# Reading the interface between a minibinder and a rhodanese domain protein

The binder covers a varied surface on a rhodanese domain-containing protein from Paenibacillus. Strands and a short helix form a hydrophobic patch, flanked by basic side chains and a loop rich in serine and glutamate.

Target sequence: MKYIVPLLMLLALVTGCSGGSDEGSPEASEFLASKGYTVVSHKGGVVRYVLNGRLLASMPYMKDWALQEVDPTPYVGQTVEIERYVVTGHPLGAGEINVSVFLSGGKPIGGISFPPGESSEEASRSLDGRTLEEVTGKPMEAWQAEWLAKYGG

The 65-residue binder has three helices and meets the target mainly through the first and third.

Starting binder sequence: GPYKIYIIIKGITKELLKKYPYEEIKEYYESLLEENKDDDILADIYQMLIYVLNYQQQIIEYKNQ

Structure prediction before any mutation:
């Protein structure tokens, strides 16, 4: 009798888990700190999507993943979460810099950053502040053709 | 191409943000995603709408600093 309630609570916890909290992930904050950035605040607004080949062939996901130094293929079919932070100590400037951390299964897997005064999707850079051309070593047309041949369809 | 749907979605979301609060648009997009989660193409579109909404709200917040 007295063990039925704890077992039911355990099953509810296992079956009721929906993912991350709206407070942001301690793992993401630790990840940013490991890069030398000081977290000032978490901005909320978690974005969640299930990665697939169609998204890899579409903006803005195509650029998000091209800016990472990892092969996206192992993440196809997984839920990716994007958490927004404000940091200092970032290469893009002396002031506050907006960054996003990408997570899968609660584990930080990458991110992007935005230069001060520019916060459009076109202004995004790698987490450490490099442009797409700097990361890939190629102009847009060459990079895009190779990307679509490799990951898209 | 890879930009066609994205450009349309940015335009729609930018116009909605001129008329409605972010939270109302967010709730609307999330309800559309939930209603259509079993259609792969529509789910992709609504996930992209939510993504773009959050980026455009980030732009507004940054400009208002």
């Amino acid at each position: 009798m007295k063990y039925i309630v704890p077992l039911l609570m355990l099953l509810a916890l296992v079956t009721g888990c929906s993912g991350g909290s709206d407070e942001g992930s301690p793992e993401a904050s630790e990840f940013l700190a490991s890069k030398g950035y000081t977290v000032v605040s978490h901005k909320g607004g978690v974005v969640r999507y299930v990665l697939n080949g169609r998204l890899l062939a579409s903006m803005p996901y195509m650029k998000d993943w091209a800016l990472q130094e990892v092969d996206p293929t192992p993440y196809v079919g997984q839920t990716v979460e994007i958490e927004r932070y404000v940091v200092t100590g970032h290469p893009l400037g002396a002031g506050e810099i907006n960054v996003s951390v990408f997570l899968s299964g609660g584990k930080p897997i990458g991110g992007i950053s935005f230069p001060p005064g520019e916060s459009s999707e076109e202004a995004s850079r790698s987490l450490d502040g490099r442009t797409l051309e700097e990361v890939t070593g190629k102009p847009m047309e060459a990079w895009q053709a190779e990307w679509l041949a490799k990951y898209g369809g | 191409g890879p930009y066609k749907i994205y450009i349309i979605i940015k335009g729609i979301t930018k116009e909605l943000l001129k008329k409605y609060p972010y939270e109302e648009i967010k709730e609307y997009y999330e309800s559309l995603l939930e209603e259509n989660k079993d259609d792969d193409i529509l789910a992709d579109i609504y996930q992209m709408l939510i993504y773009v909404l959050n980026y455009q709200q980030q732009i507004i917040e940054y400009k208002n600093q």

All structures and effects described here come from computation, with nothing measured at the bench. Each variant mutates the running best, initially the starting binder, and its mutations are carried forward only if it scores above that design.

## The hydrophobic patch and its borders

The first variant has isoleucine in place of Lys10 and leucine in place of Tyr51. Lys10 forms a salt bridge with target Glu122, while Tyr51, on helix 3, lies against the target's hydrophobic patch (Val47, Pro60, Tyr61, Ile82) and hydrogen-bonds to its Asp64. Predicted affinity is far lower. No reliable pose emerges, so the missing charge, the missing ring or both could be responsible.

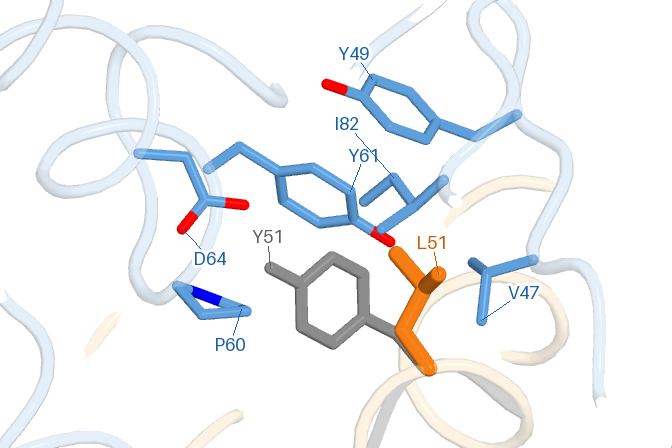
Leucine (orange) in place of binder Tyr51 (gray), overlaid on the earlier pose, with target Val47, Pro60, Tyr61 and Asp64 in blue. Dashes in these pictures mark polar contacts in a single prediction; the text follows the consensus of the predictions, so the two can differ.

Phenylalanine in place of Tyr51, on the patch, comes with alanine in place of Val52, which has no stable target contact. Computed binding goes down sharply. The binder cannot be placed with confidence; losing the tyrosine hydroxyl may matter, as may altered packing within the binder.

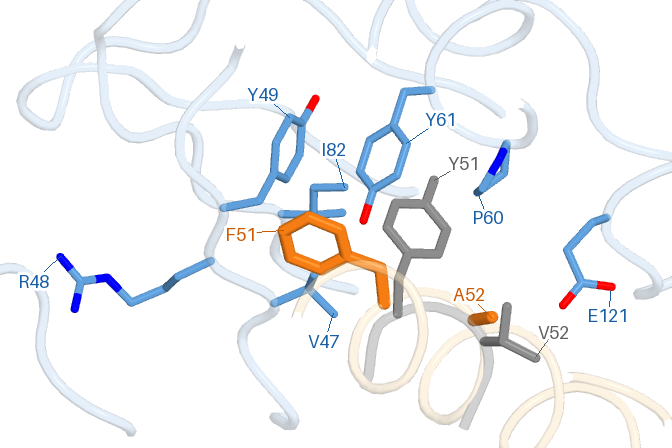
Phenylalanine and alanine in place of binder Tyr51 and Val52, overlaid on the earlier pose near target Val47, Pro60 and Tyr61.

Farther along helix 3, asparagine goes in place of Gln58, which grazes target Arg84 and its neighbours, and leucine in place of Ile59, which rests on target Ser119 and Ser120. Predicted affinity is essentially unchanged. Asn58 meets target Arg84 and Leu59 keeps Ser119, suggesting that these conservative replacements do comparable work.

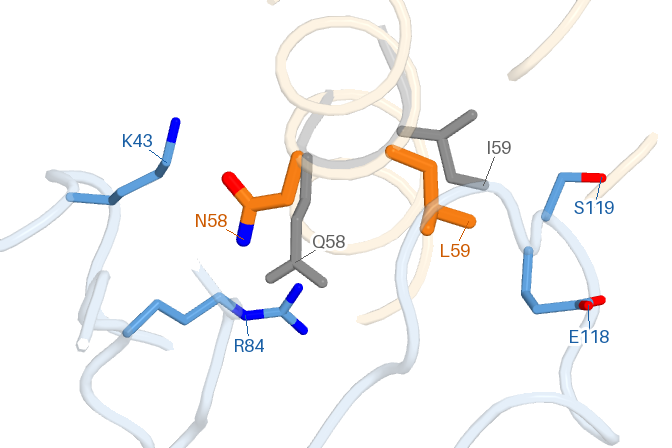
Asparagine and leucine in place of binder Gln58 and Ile59, near target Arg84 and Ser119.

Glycine in place of Asp44 now accompanies phenylalanine in place of Tyr51 on the patch. Asp44 pairs with target Arg54, hydrogen-bonds to Asn52 and touches Leu55. The variant scores far below the running best and has no dependable pose. Glycine removes the carboxylate and tends to loosen helices, which could compound the loss of the hydroxyl.

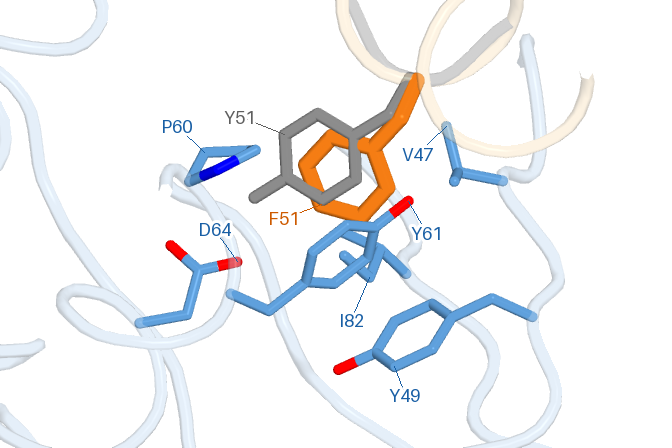
Phenylalanine in place of binder Tyr51, overlaid on the earlier pose near target Tyr61 and Asp64.

Next comes aspartate in place of Tyr55, which lies against target Phe114 and Glu121, with phenylalanine in place of Gln58, which brushes target Arg84 and Asn98. Computed binding goes up, making this the running best. Asp55 forms a salt bridge with Arg84, and Phe58 rests on Arg84 and Asn98, although binder Ile41 eases away from target Arg54. Arginine accepts both acidic and aromatic partners, so either mutation could help.

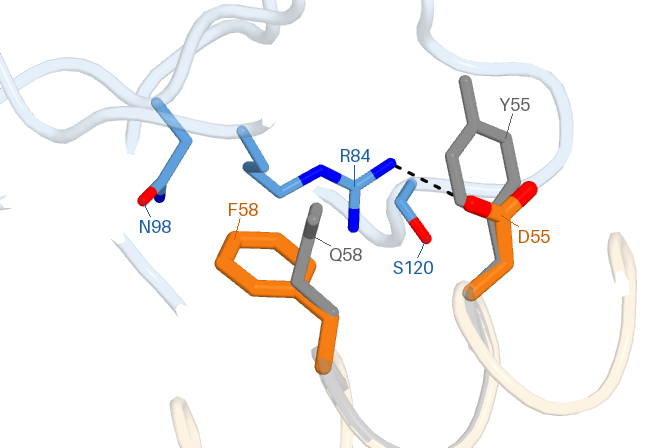
Aspartate and phenylalanine in place of binder Tyr55 and Gln58, with target Arg84, Asn98 and Ser120.

## The rim of the interface

On helix 2, tryptophan goes in place of Glu24 and threonine in place of Ile25, neither of which consistently touches the target. Predicted affinity is much lower, with no trustworthy pose. Contacts offer no explanation, though a disturbed binder fold is possible.

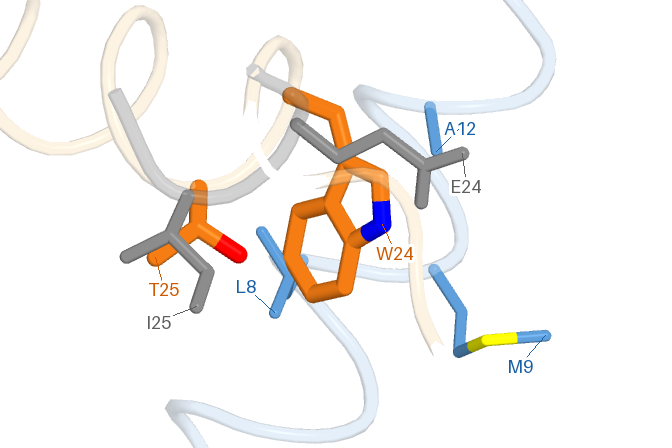
Tryptophan and threonine in place of binder Glu24 and Ile25, overlaid on the earlier pose near target Leu8, Met9 and Ala12.

Another variant has threonine in place of Ile41, which skims target Arg54, and asparagine in place of Phe58, which covers target Arg84 and Asn98. It scores level with the running best. Thr41 stays marginal, Asn58 still reaches Arg84, and helix 3 trades hydrogen bonds to target Val50 and Tyr61 for contacts with Val46. The ring at 58 seems dispensable, hinting that Asp55 matters more in the earlier gain.

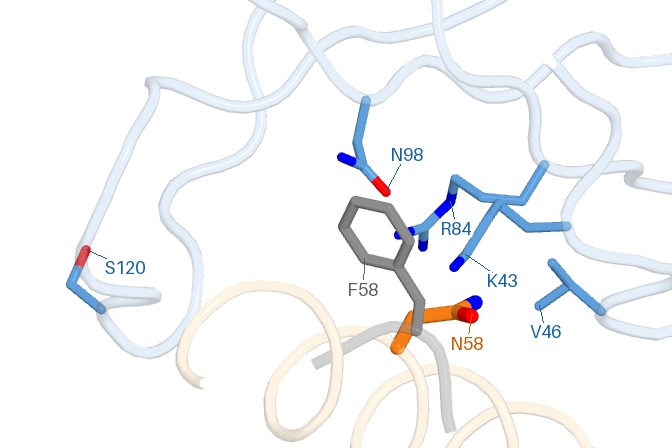
Asparagine in place of binder Phe58, beside target Arg84 and Asn98.

Lysine in place of Pro2 is paired with valine in place of Ile12, which lacks a steady target contact. Pro2 touches target Met62 and Leu148 and shares a backbone hydrogen bond with Met59. Computed binding goes down steeply. Lys2 exchanges all of these for contact with target Ser58, and Val12 stays off the interface. Proline's compact, rigid ring probably helps seat this end of the binder.

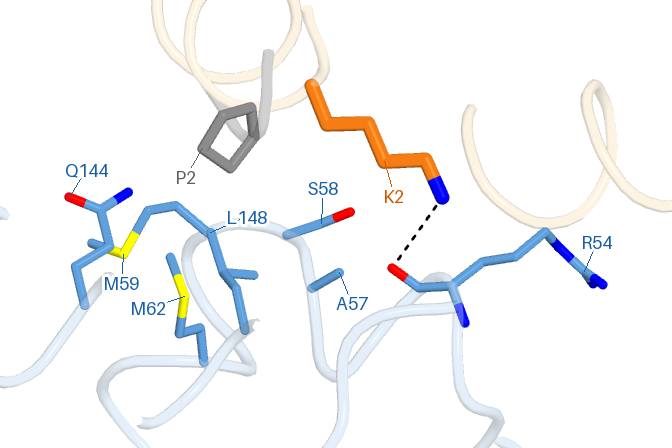
Lysine in place of binder Pro2, with target Ser58, Met59, Met62 and Leu148.

## The faces of helices 1 and 3

Tryptophan goes in place of Tyr51 on the patch, and glutamate in place of Phe58, against target Arg84 and Asn98. The variant scores far below the running best. Trp51 touches more of the target but lacks the hydrogen bond to Asp64, and Glu58 pairs with target Lys43. Binder Gln47 also loses hydrogen bonds, so the larger ring may fit awkwardly. Added contacts need not mean a better interface.

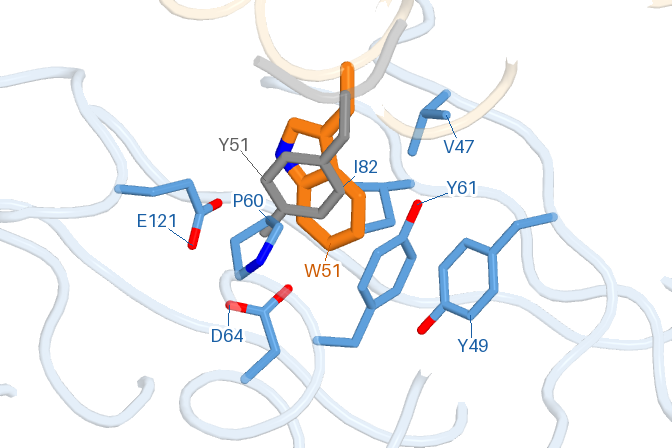
Tryptophan in place of binder Tyr51, among target Tyr49, Pro60, Tyr61 and Asp64.

Phenylalanine in place of Tyr51, on the patch, is next combined with aspartate in place of Tyr62, which touches target Gly117 and hydrogen-bonds to its backbone. Computed binding holds steady. Phe51 fills the patch without bonding to Asp64, while Asp62 pairs with target Lys43 and hydrogen-bonds to Asn98. The hydroxyl at 51 is thus not always essential, perhaps because new polar contacts compensate.

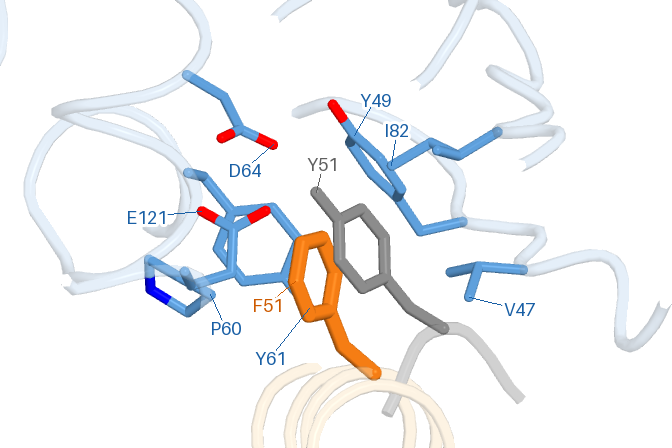
Phenylalanine in place of binder Tyr51, with target Val47, Tyr61, Asp64 and Ile82.

Tyrosine goes in place of Asp44, the partner of target Asn52 and Arg54, and threonine in place of Asn54, which hydrogen-bonds to the target's Gly45 backbone and touches Val47. Predicted affinity is lower. In a shifted pose, Tyr44 bonds to target Ser58 but cannot make the salt bridge, and Thr54 keeps only the Val47 contact. The new packing apparently fails to repay the lost polar interactions.

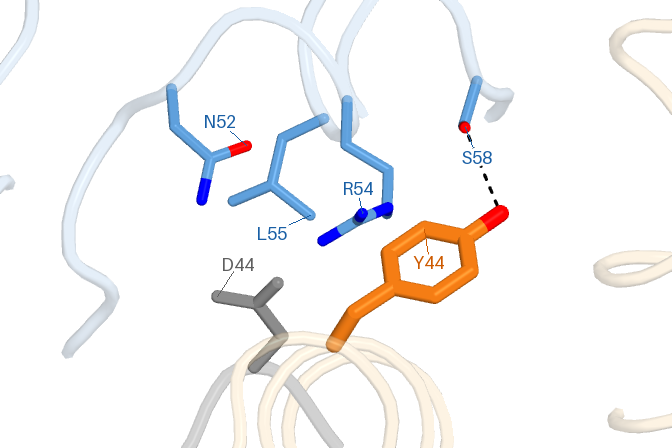
Tyrosine in place of binder Asp44, with target Asn52, Arg54, Leu55 and Ser58.

Valine in place of Tyr6, which lies on target Met59 and Pro60, comes with asparagine in place of Tyr22, which just reaches target Gly45. Computed binding goes down. Val6 retains only Met59, and Asn22 has no lasting contact. Valine may be too short to span this nonpolar surface.

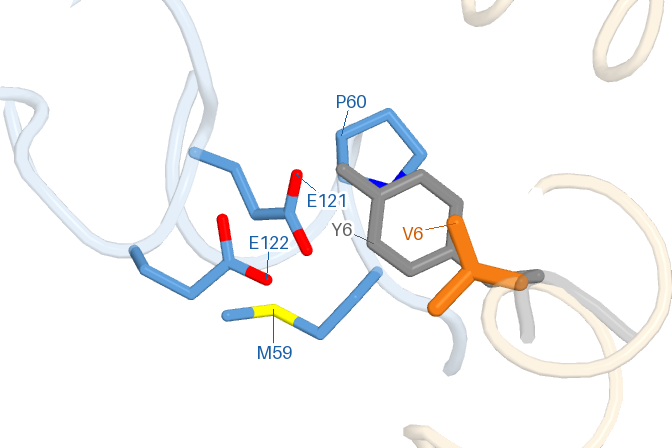
Valine in place of binder Tyr6, near target Met59 and Pro60.

A related variant has proline in place of Tyr6, over target Met59 and Pro60, and tyrosine in place of Asn54, bonded to target Gly45. It scores below the running best. Tyr54 spreads over target Gly45, Val47 and Arg84 but gives up the Gly45 hydrogen bond, and Pro6 misses Pro60. Binder Lys10 also loses its salt bridge, possibly because proline distorts helix 1.

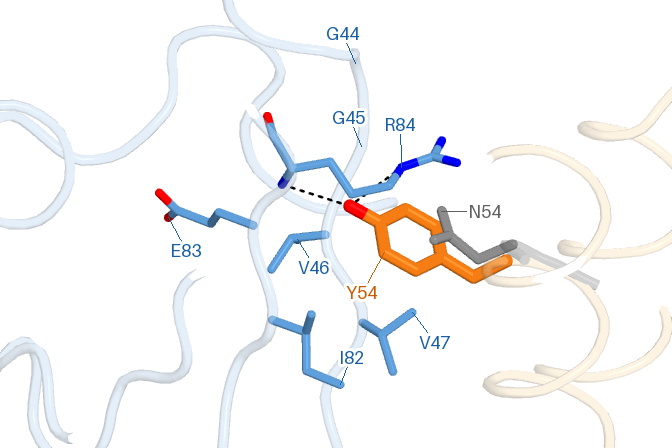
Tyrosine in place of binder Asn54, with target Gly45, Val47 and Arg84.

Tryptophan goes in place of Leu16, which has no regular target partner, and valine in place of Tyr51 on the patch. Predicted affinity is far lower. Trp16 reaches target Ile4, while Val51 keeps part of the patch but loses target Val47 and Asp64. A short, branched side chain probably underfills this site.

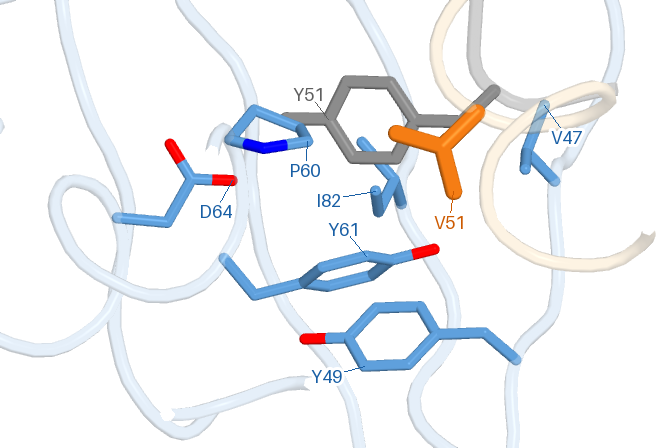
Valine in place of binder Tyr51, with target Val47, Pro60, Tyr61 and Asp64.

## The polar loop, the strand edge and their surroundings

Arginine in place of Tyr20, a loop residue without stable target contact, accompanies glutamate in place of Tyr62, which sits on target Gly117. Predicted affinity is higher, and both mutations join the running best. Glu62 hydrogen-bonds to target Asn98, while Arg20 finds no partner. The pose shifts, bringing binder Tyr51 and Asn54 to target Val46 as hydrogen bonds to target Val50 and Tyr61 disappear. Better seating along the strand may explain the gain.

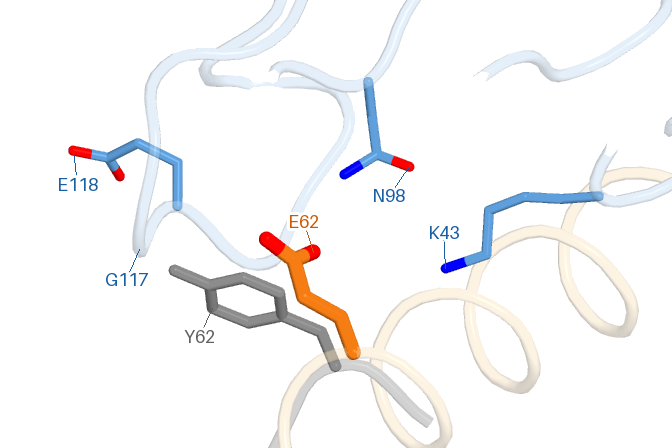
Glutamate in place of binder Tyr62, with target Lys43, Asn98 and Gly117.

Threonine goes in place of Gln47, which rests on target Tyr49, and valine in place of Ile59, which rests on target Ser119. This variant scores above the running best and replaces it. Both contacts persist, and Val59 adds target Ser120. As the binder moves, its Tyr51 and Asp55 gain hydrogen bonds to target Glu121. The smaller side chains may let helix 3 settle against the loop.

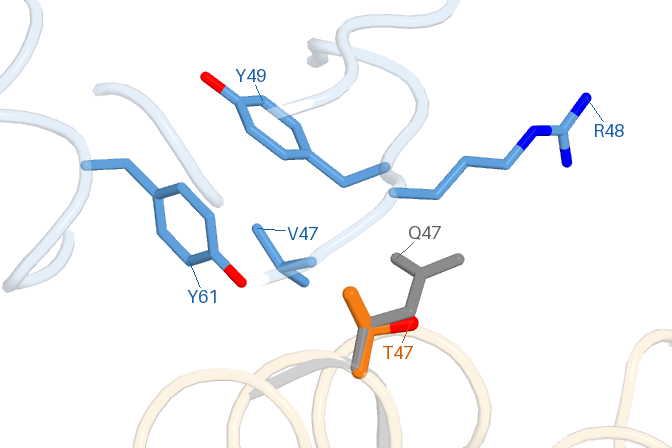
Threonine in place of binder Gln47, near target Tyr49 and Tyr61.

Tyrosine returns in place of Arg20, off the interface, with histidine in place of Tyr51, which now covers the patch and bonds to target Asp64 and Glu121. Computed binding goes down markedly. Tyr20 makes no steady contact, and in an altered pose His51 reaches only target Pro60 and Tyr61, hydrogen-bonding to the latter. Its smaller, more polar ring likely suits the patch poorly.

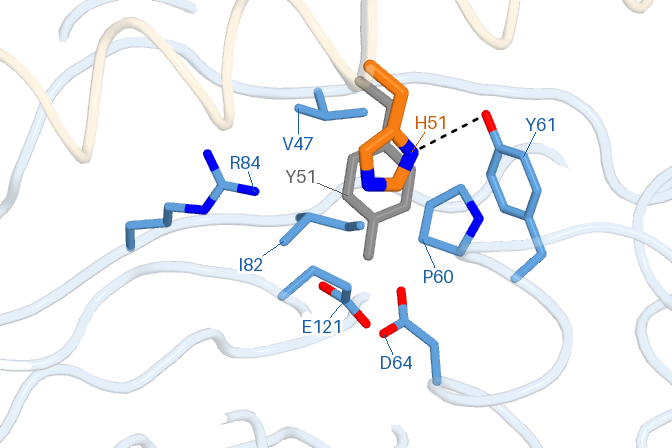
Histidine in place of binder Tyr51, with target Pro60, Tyr61, Asp64 and Glu121.

Histidine in place of Tyr28, which touches target Leu10 from helix 2, comes with arginine in place of Glu61, which pairs with target Lys43. Predicted affinity is lower. The pose moves and neither new residue holds a target contact. Both the lost nonpolar packing and a positive charge near the lysine are plausible causes.

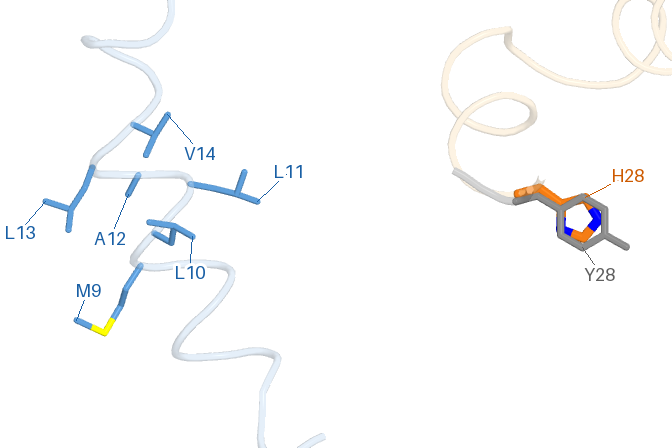
Histidine in place of binder Tyr28, beside target Leu10 and its neighbours.

Isoleucine goes in place of Leu42, which has no consistent target contact, and glutamine in place of Asn54, which hydrogen-bonds to the backbone of target Gly45 and Val46. The variant scores far below the running best. Gln54 bonds to target Val47 instead, the binder shifts, and its Tyr51 loses Val46. The longer amide may misalign helix 3, although Ile42, still off the interface, could also affect the fold.

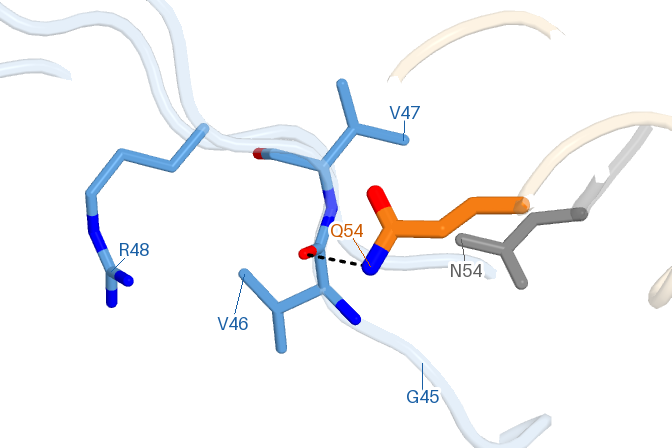
Glutamine in place of binder Asn54, along target Gly45, Val46 and Val47.

## The interface as a whole

The best design overall carries Arg20, Thr47, Asp55, Phe58, Val59 and Glu62. Its predicted affinity is far higher than that of the starting binder, and its interface is modelled with confidence.

Final binder sequence: GPYKIYIIIKGITKELLKKRPYEEIKEYYESLLEENKDDDILADIYTMLIYVLNDQQFVIEEKNQ

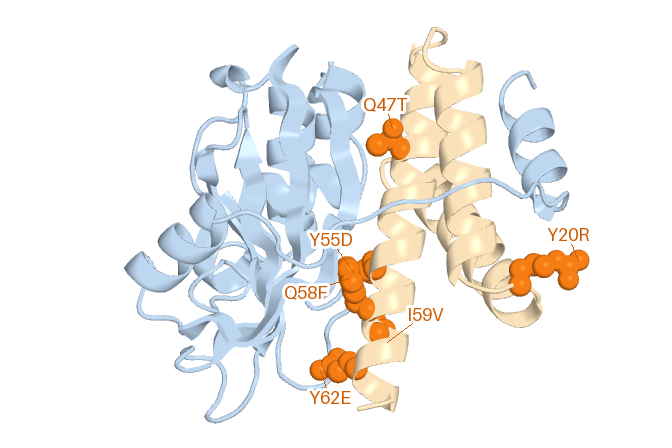
The final complex, with the target pale blue, the binder pale orange and the mutated side chains as orange spheres.

The predictions favor a binder centred on Tyr51, whose ring covers the hydrophobic patch while it hydrogen-bonds to target Asp64 and Glu121. Around it, they favor acidic residues facing the target's basic ones: Asp44 opposite Arg54, Asp55 opposite Arg84, and Glu61 opposite Lys43. Binder Asn54 supplies a short amide for the strand backbone, and Pro2 and Tyr6 cover the nonpolar surface around target Met59.

Compact side chains at binder positions 47 and 59 are favored as a pair. Glu62 suits the polar loop, where it ends up bonding to target Gly117 and Ser119, and position 58 tolerates phenylalanine or asparagine.

Because the mutations come in pairs, individual contributions remain inferences. Within that limit, the predictions argue against aliphatic residues, histidine or tryptophan at binder position 51, removing the acids at 44 and 61, replacing Pro2 or Asn54, and shrinking Tyr6. They also favor caution away from the interface, where mutations can still cost a great deal of computed binding.